# Substitutions in a nanobody against a bacterial DUF1508 domain-containing protein

The nanobody (VHH) covers a surface formed mainly by loops on its target, a bacterial DUF1508 domain-containing protein. One loop presents a run of hydrophobic side chains along with exposed backbone, and a histidine from a second loop lies beside it. All structures and binding effects described here are computed predictions, not measurements.

Target sequence: MKYYVNKESDKRGDHEVHKEICFWLPDPNNRIALGECANAHEAVRKAKEYYSTADGCYHCCPEAHTH

Starting nanobody: QVQLVESGGGLVQAGGSLRLSCAASGRTFSINIVAWFRRAPGKEREFVAAIEWREGEAYYTDSVKGRFTISRDHAKNTVSLQMNSLRPEDTAVYYCAARWSSLSTGEQRYSWGQGTRVTVSA

In silico complex, binder last:
Amino acid sequence: MKYYVNKESDKRGDHEVHKEICFWLPDPNNRIALGECANAHEAVRKAKEYYSTADGCYHCCPEAHTH
Amino acid sequence: QVQLVESGGGLVQAGGSLRLSCAASGRTFSINIVAWFRRAPGKEREFVAAIEWREGEAYYTDSVKGRFTISRDHAKNTVSLQMNSLRPEDTAVYYCAARWSSLSTGEQRYSWGQGTRVTVSA
């Protein structure tokens, strides 16, 4: 499954991680490709290399959503 | 350039079932994902379920898991929401929405249906 992290933070300062199938996937210019990941936890781990406040999207990555 | 029309809403008793349908038209090959949302009286619109158009991977909000099933039919250009074991708290207007891509720019676009009313009586 391909994952992406939003370049923009939300109101809490979190950069959300999304599956490519997410309804709220950021526009191409506003996301960083994380590549193929086995699960959302791996995707968040990779996203934290870009943003320490990376967190899973509530809807598409609920198992990795902490805020 | 993607239009959506919902149907299948109505009145049903608690424990009953309904099947909603969302008919897509226009540039349907550009659809990425289709979702259902709902808005109960006095509440904000909330996510219910989504399905990826090409391969059919689906996901759901927790309160409907195991009761609702989203599916799509490429031949009919439709997405359906099978709602089983309905509860009074499922009463809402249900909206179909699509995320699709502009062919010329690759820009993400969104289309919304007008909604179909579901009422679940105790």
């Amino acid at each position: 499954m391909k994952y992406y992290v939003n370049k923009e933070s939300d109101k809490r300062g979190d950069h959300e991680v999304h599956k490519e199938i997410c309804f709220w996937l950021p526009d191409p210019n506003n996301r960083i490709a994380l590549g193929e990941c086995a699960n959302a936890h791996e995707a968040v781990r990779k996203a934290k290399e870009y943003y320490s406040t990376a967190d899973g999207c509530y809807h598409c990555c609920p198992e990795a959503h902490t805020h | 350039q993607v239009q959506l029309v919902e149907s299948g809403g109505g009145l049903v008793q608690a424990g009953g079932s309904l099947r909603l349908s969302c008919a897509a038209s226009g540039r349907t090959f550009s659809i990425n994902i289709v979702a259902w949302f709902r808005r109960a009286p006095g509440k904000e619109r909330e996510f219910v379920a989504a399905i990826e158009w090409r391969e059919g991977e689906a996901y759901y909000t927790d309160s409907v898991k195991g009761r609702f099933t989203i599916s799509r039919d490429h031949a009919k250009n439709t997405v359906s929401l099978q709602m089983n074991s309905l509860r009074p708290e499922d009463t809402a207007v249900y909206y179909c929405a699509a995320r699709w891509s502009s062919l010329s720019t690759g820009e993400q676009r969104y289309s919304w249906g007008q909604g179909t009313r579901v009422t679940v009586s105790a």

Numbering is sequential along each chain and follows no antibody scheme. Initially, binder I33, A35, F37, A97, R99 and Y110 surround target F23, while binder I33, E52, E57 and Y59 meet target I21. Each mutant is made from and compared with the baseline, the best design so far.

## Q108R

Binder Q108, in CDR3, hydrogen-bonds to the backbone of target L25. The calculation disfavors arginine here. The mutant cannot be placed reliably on the target, but the longer, charged side chain may be poorly sized for this backbone contact.

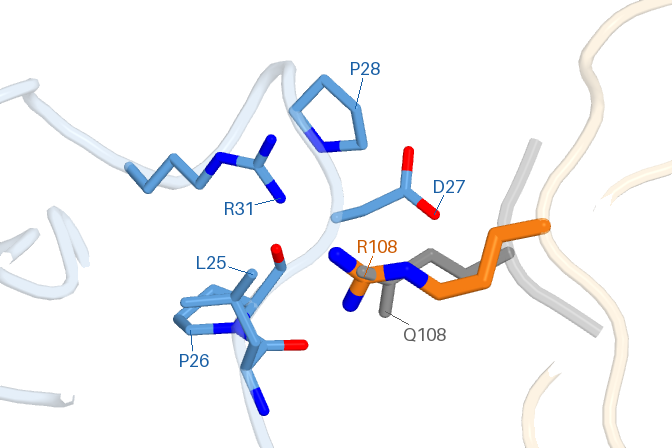
Q108R laid onto the baseline pose, with the old side chain gray, the new one orange, and target L25, P26, D27, P28 and R31 blue. The close-ups each come from a single predicted structure, whose polar contacts are dashed; the discussion ignores those that don't recur across predictions.

## A97L

At the base of CDR3, binder A97 lies against target F23. Leucine is strongly disfavored, and its binding mode is uncertain. The larger side chain probably takes space that the target's ring needs.

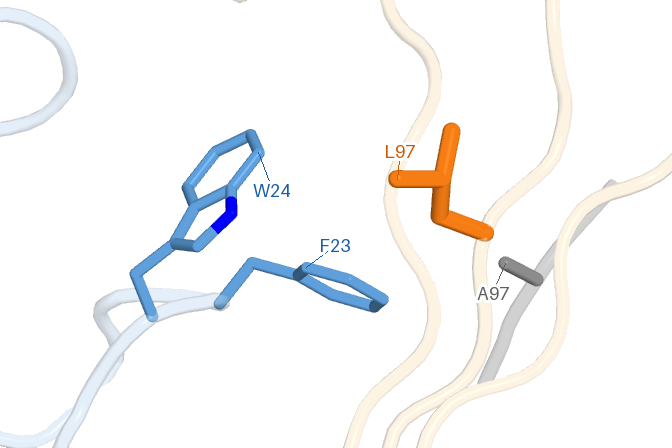
A97L beside target F23 and W24.

## R99K

Binder R99, in CDR3, hydrogen-bonds to the backbone of target C22 and touches target F23 and L25. The lysine mutant is disfavored and yields no dependable geometry. Since the charge is preserved, arginine's reach and flat, hydrogen-bonding guanidinium group may be what matter.

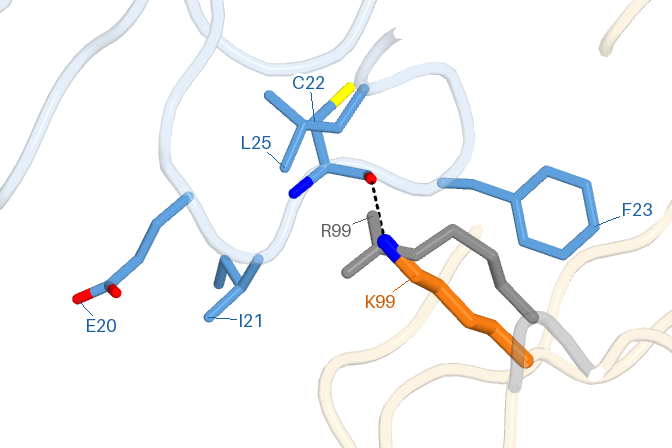
R99K with target E20 to F23 and L25.

## E52D

In CDR2, binder E52 rests against target I21. The calculation favors aspartate, and E52D enters the baseline. D52 touches the same residue, so its contacts do not explain the gain. A shorter, less flexible acid may fit more easily beside the isoleucine.

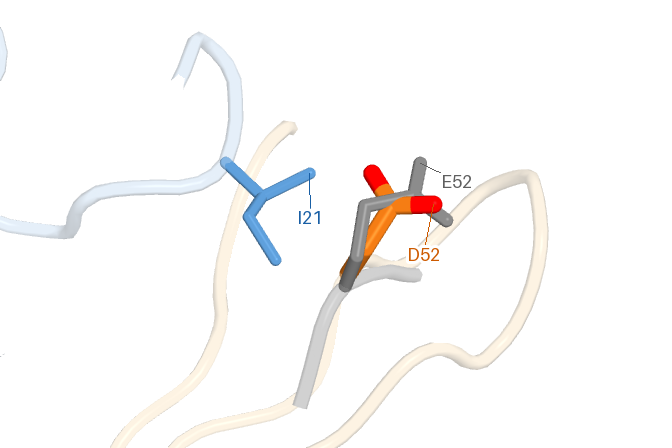
E52D next to target I21.

## Y110A

Binder Y110, in CDR3, lies against target F23 and hydrogen-bonds to its backbone. Truncation to alanine is heavily disfavored. No trustworthy arrangement emerges, possibly because removing the ring opens one side of the pocket around the phenylalanine.

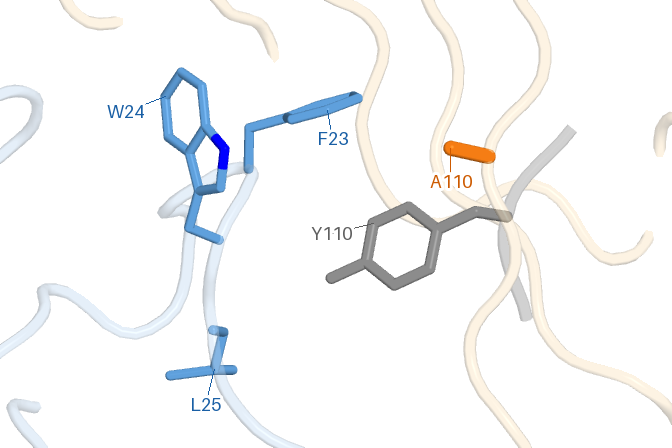
Y110A with target F23, W24 and L25.

## Y59F

In the baseline, binder Y59 of CDR2 touches target I21 and hydrogen-bonds to the backbone of target I21 and F23. The calculation strongly disfavors phenylalanine and leaves its placement unresolved. Only the hydroxyl is removed, which suggests that its hydrogen bonds help anchor the target loop.

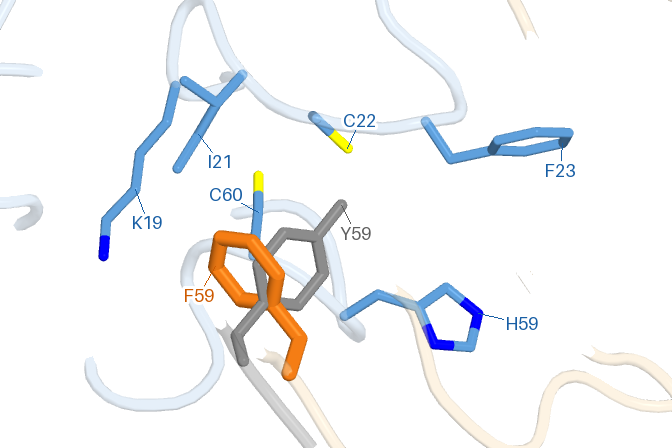
Y59F among target K19, I21, C22, F23, H59 and C60.

## R99H

Binder R99 combines a bond to the target C22 backbone with packing against target F23 and L25. Histidine is disfavored by a wide margin, with no reliable model of the complex. Being shorter and mostly neutral, it probably reproduces even less of arginine's chemistry than lysine does.

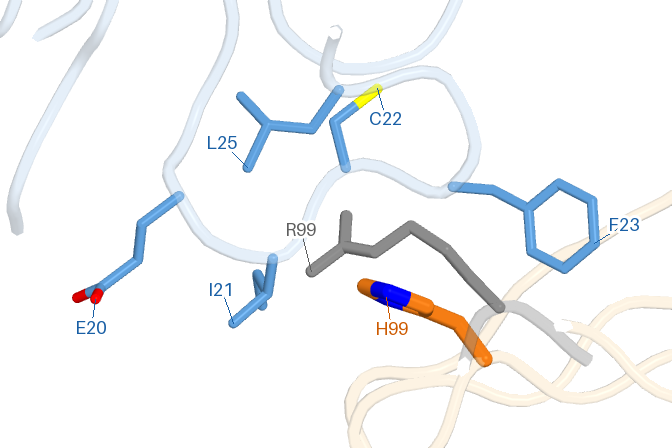
R99H near target E20 to F23 and L25.

## Y110W

Binder Y110 meets target F23 through both packing and a backbone hydrogen bond. Tryptophan is strongly disfavored. Yet W110 keeps both interactions, and the backbone of binder Q108 gains a hydrogen bond to target D27. These contacts leave the loss unexplained, although the larger ring may strain the pocket.

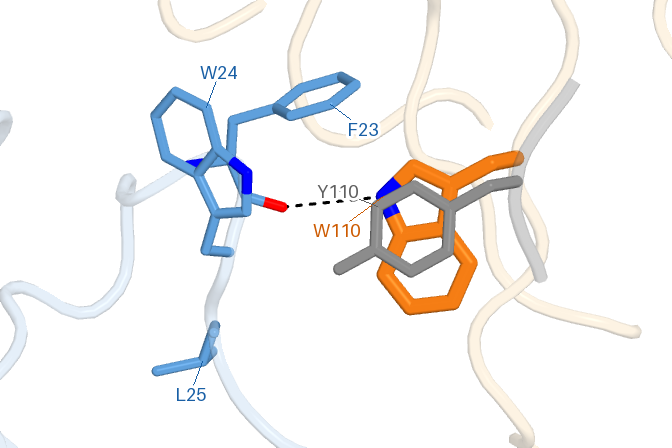
Y110W alongside target F23, W24 and L25.

## Q108N

The amide of binder Q108 reaches the backbone of target L25. Asparagine, one methylene shorter, is favored and joins E52D in the baseline.

N108 keeps that hydrogen bond, rests against target D27 and bonds to it through its own backbone. Binder E107 also meets target D27, and binder R99 gains a bond to the target F23 backbone, while binder W112 loses contact with that phenylalanine. The shorter amide plausibly draws CDR3 closer to the target loop.

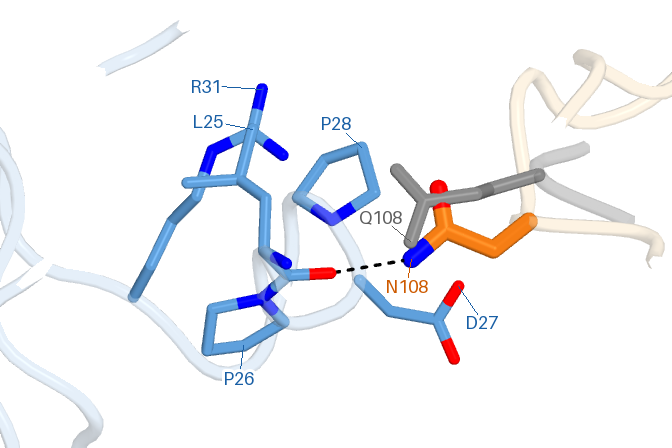
Q108N with target L25 to P28 and R31.

## D52Y

Binder D52 sits against target I21. The calculation weighs heavily against tyrosine, and the mutant has no well-defined placement. Together with the preference for aspartate over glutamate, this suggests that room here is limited.

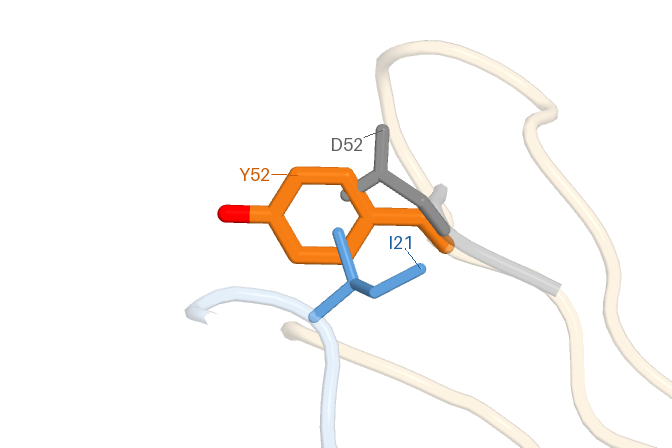
D52Y beside target I21.

## E55G

Binder E55, in CDR2, makes no persistent contact with the target. Glycine is favored, so the baseline becomes E52D/E55G/Q108N. G55 has no lasting contact either, and the benefit is presumably indirect, perhaps from an easier loop turn or less negative charge in an acidic CDR2.

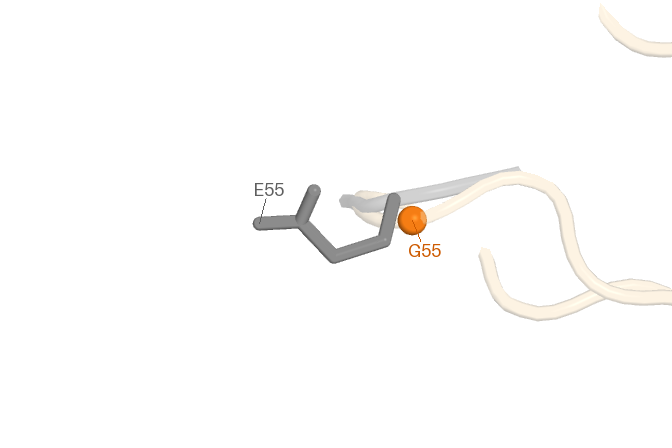
E55G, with no target residue close enough to be drawn.

## Y59I

Binder Y59 now touches target I21, H59 and C60 and still bonds to the backbone of target I21 and F23. The substitution to isoleucine is disfavored. I59 retains contact with target I21 and C60 but loses target H59 and the hydrogen bonds, which hydrophobic packing apparently cannot replace.

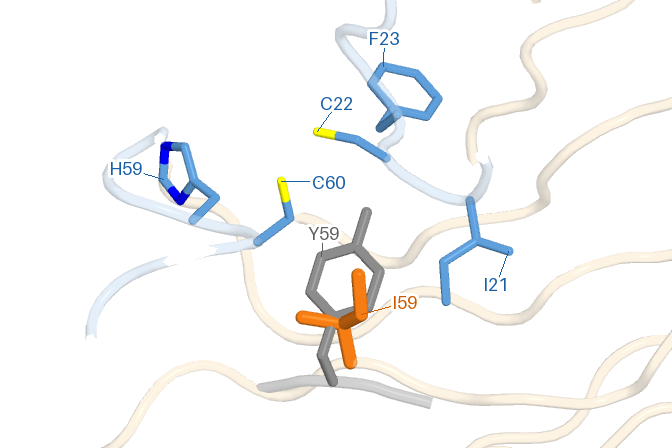
Y59I with target I21, C22, F23, H59 and C60.

## Y59R

Binder Y59 bridges the target loop carrying I21 and F23 and the one carrying H59 and C60. Arginine is sharply disfavored. R59 bonds to the backbone of target H59 and touches target C60, and binder Y110 regains a bond to the target F23 backbone that the baseline now lacks. The likely cost is that position 59 no longer holds the first loop.

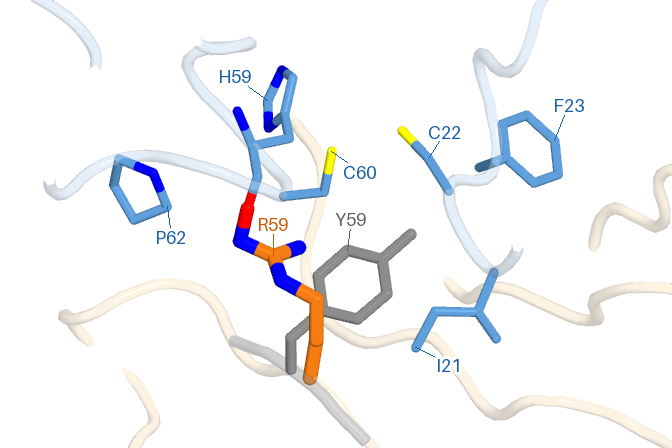
Y59R among target I21 to F23, H59, C60 and P62.

## E57I

In CDR2, binder E57 lies against target I21. The calculation is essentially indifferent to isoleucine, and the baseline keeps glutamate. I57 makes the same contact, suggesting that neither the charge nor added hydrophobicity is decisive here.

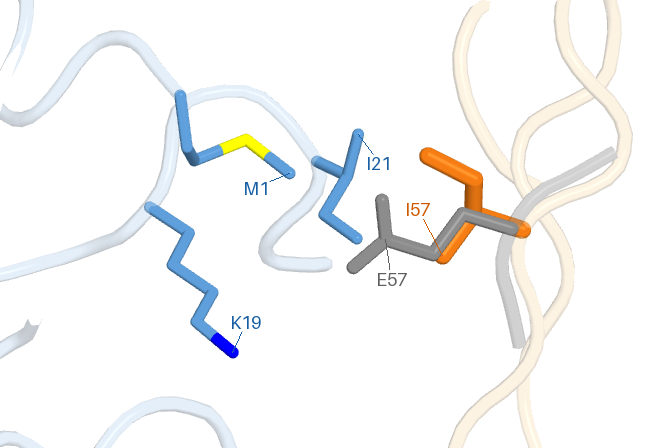
E57I near target M1, K19 and I21.

## Y110R

In this baseline, binder Y110 contacts target F23 by packing alone. The calculation disfavors arginine.

R110 keeps the packing and bonds to the backbone of target F23 and L25. Binder N108 gains a bond to the target P26 backbone, and binder W112 touches target F23 again. However, binder R99 loses its bond to target F23, and binder N108 no longer lies against target D27. The added hydrogen bonds apparently do not make up for these losses or for the fit of the tyrosine ring.

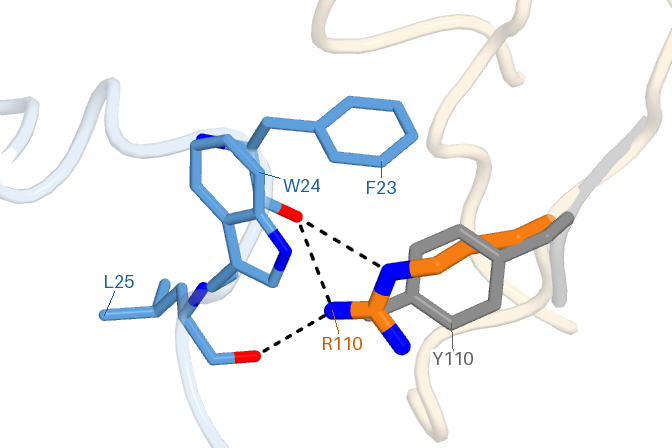
Y110R beside target F23, W24 and L25.

## I33L

Binder I33, in CDR1, touches target I21 and F23. Its isomer leucine is disfavored. L33 keeps both neighbors and binder Y110 gains a bond to the target F23 backbone, but binder R99 loses its own bond there, and binder N108 loses its packing with target D27. The altered branching may shift the target loop relative to CDR3.

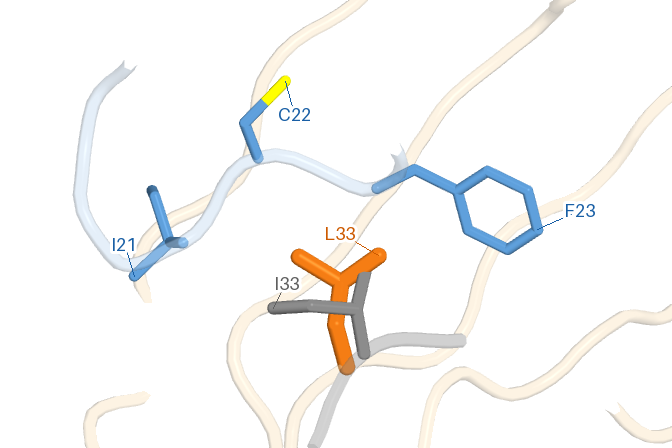
I33L with target I21, C22 and F23.

## Y59W

Binder Y59 bonds to the backbone of target I21 and F23 while contacting target I21, H59 and C60. A large predicted penalty accompanies tryptophan. W59 touches only target I21 and C22 and forms no hydrogen bond to the target, although binder Y110 gains one to the target F23 backbone. The indole probably cannot place a polar group where the tyrosine hydroxyl sits.

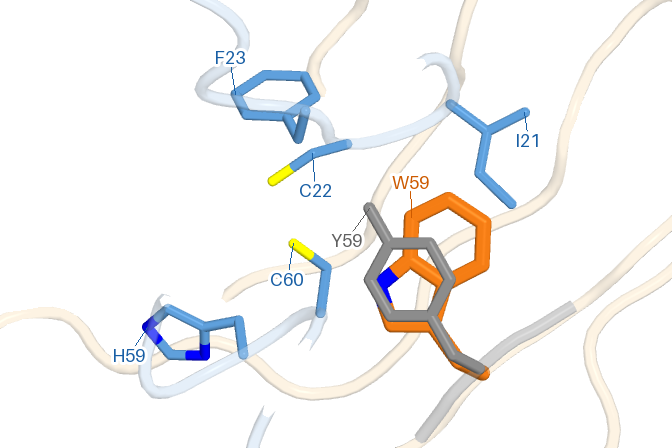
Y59W near target I21, C22, F23, H59 and C60.

## E52D/E55G/Q108N

The best design overall carries E52D/E55G/Q108N. The calculation strongly favors it over the starting nanobody, and its interface is predicted with moderate confidence.

Final nanobody: QVQLVESGGGLVQAGGSLRLSCAASGRTFSINIVAWFRRAPGKEREFVAAIDWRGGEAYYTDSVKGRFTISRDHAKNTVSLQMNSLRPEDTAVYYCAARWSSLSTGENRYSWGQGTRVTVSA

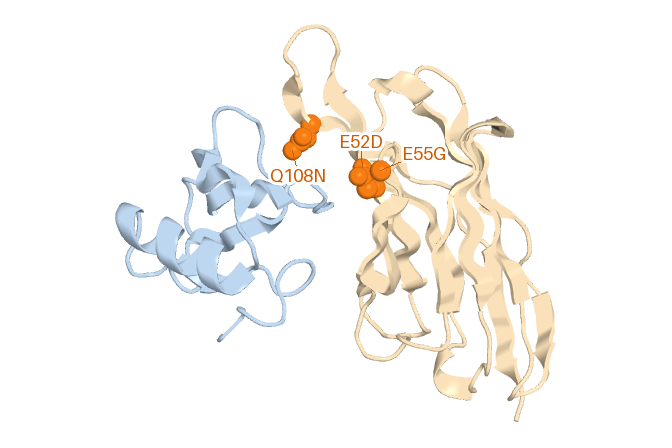
The whole final complex, with the target pale blue, the binder pale orange and the E52D/E55G/Q108N substitutions as orange spheres.

## What the target asks of a binder

The predictions favor a close-fitting pocket around target F23, combined with hydrogen bonds to the backbone of its loop. On the binder, the pocket is best served by β-branched I33, small A97 and aromatic Y110. Binder A35 and F37 complete it, and framework F37 and F47 cover target W24, but these positions are untested.

The preferred backbone partners are tyrosine at binder position 59, arginine at 99 and the short amide of asparagine at 108, which extends the interface to target D27. In CDR2, the predictions favor compact aspartate at 52 and glycine at 55, while 57 accepts glutamate or isoleucine.

They argue against bulk at binder positions 52 and 97, and against even conservative replacements at 33, 59, 99 and 110. On this surface, additional modelled hydrogen bonds do not by themselves predict stronger binding.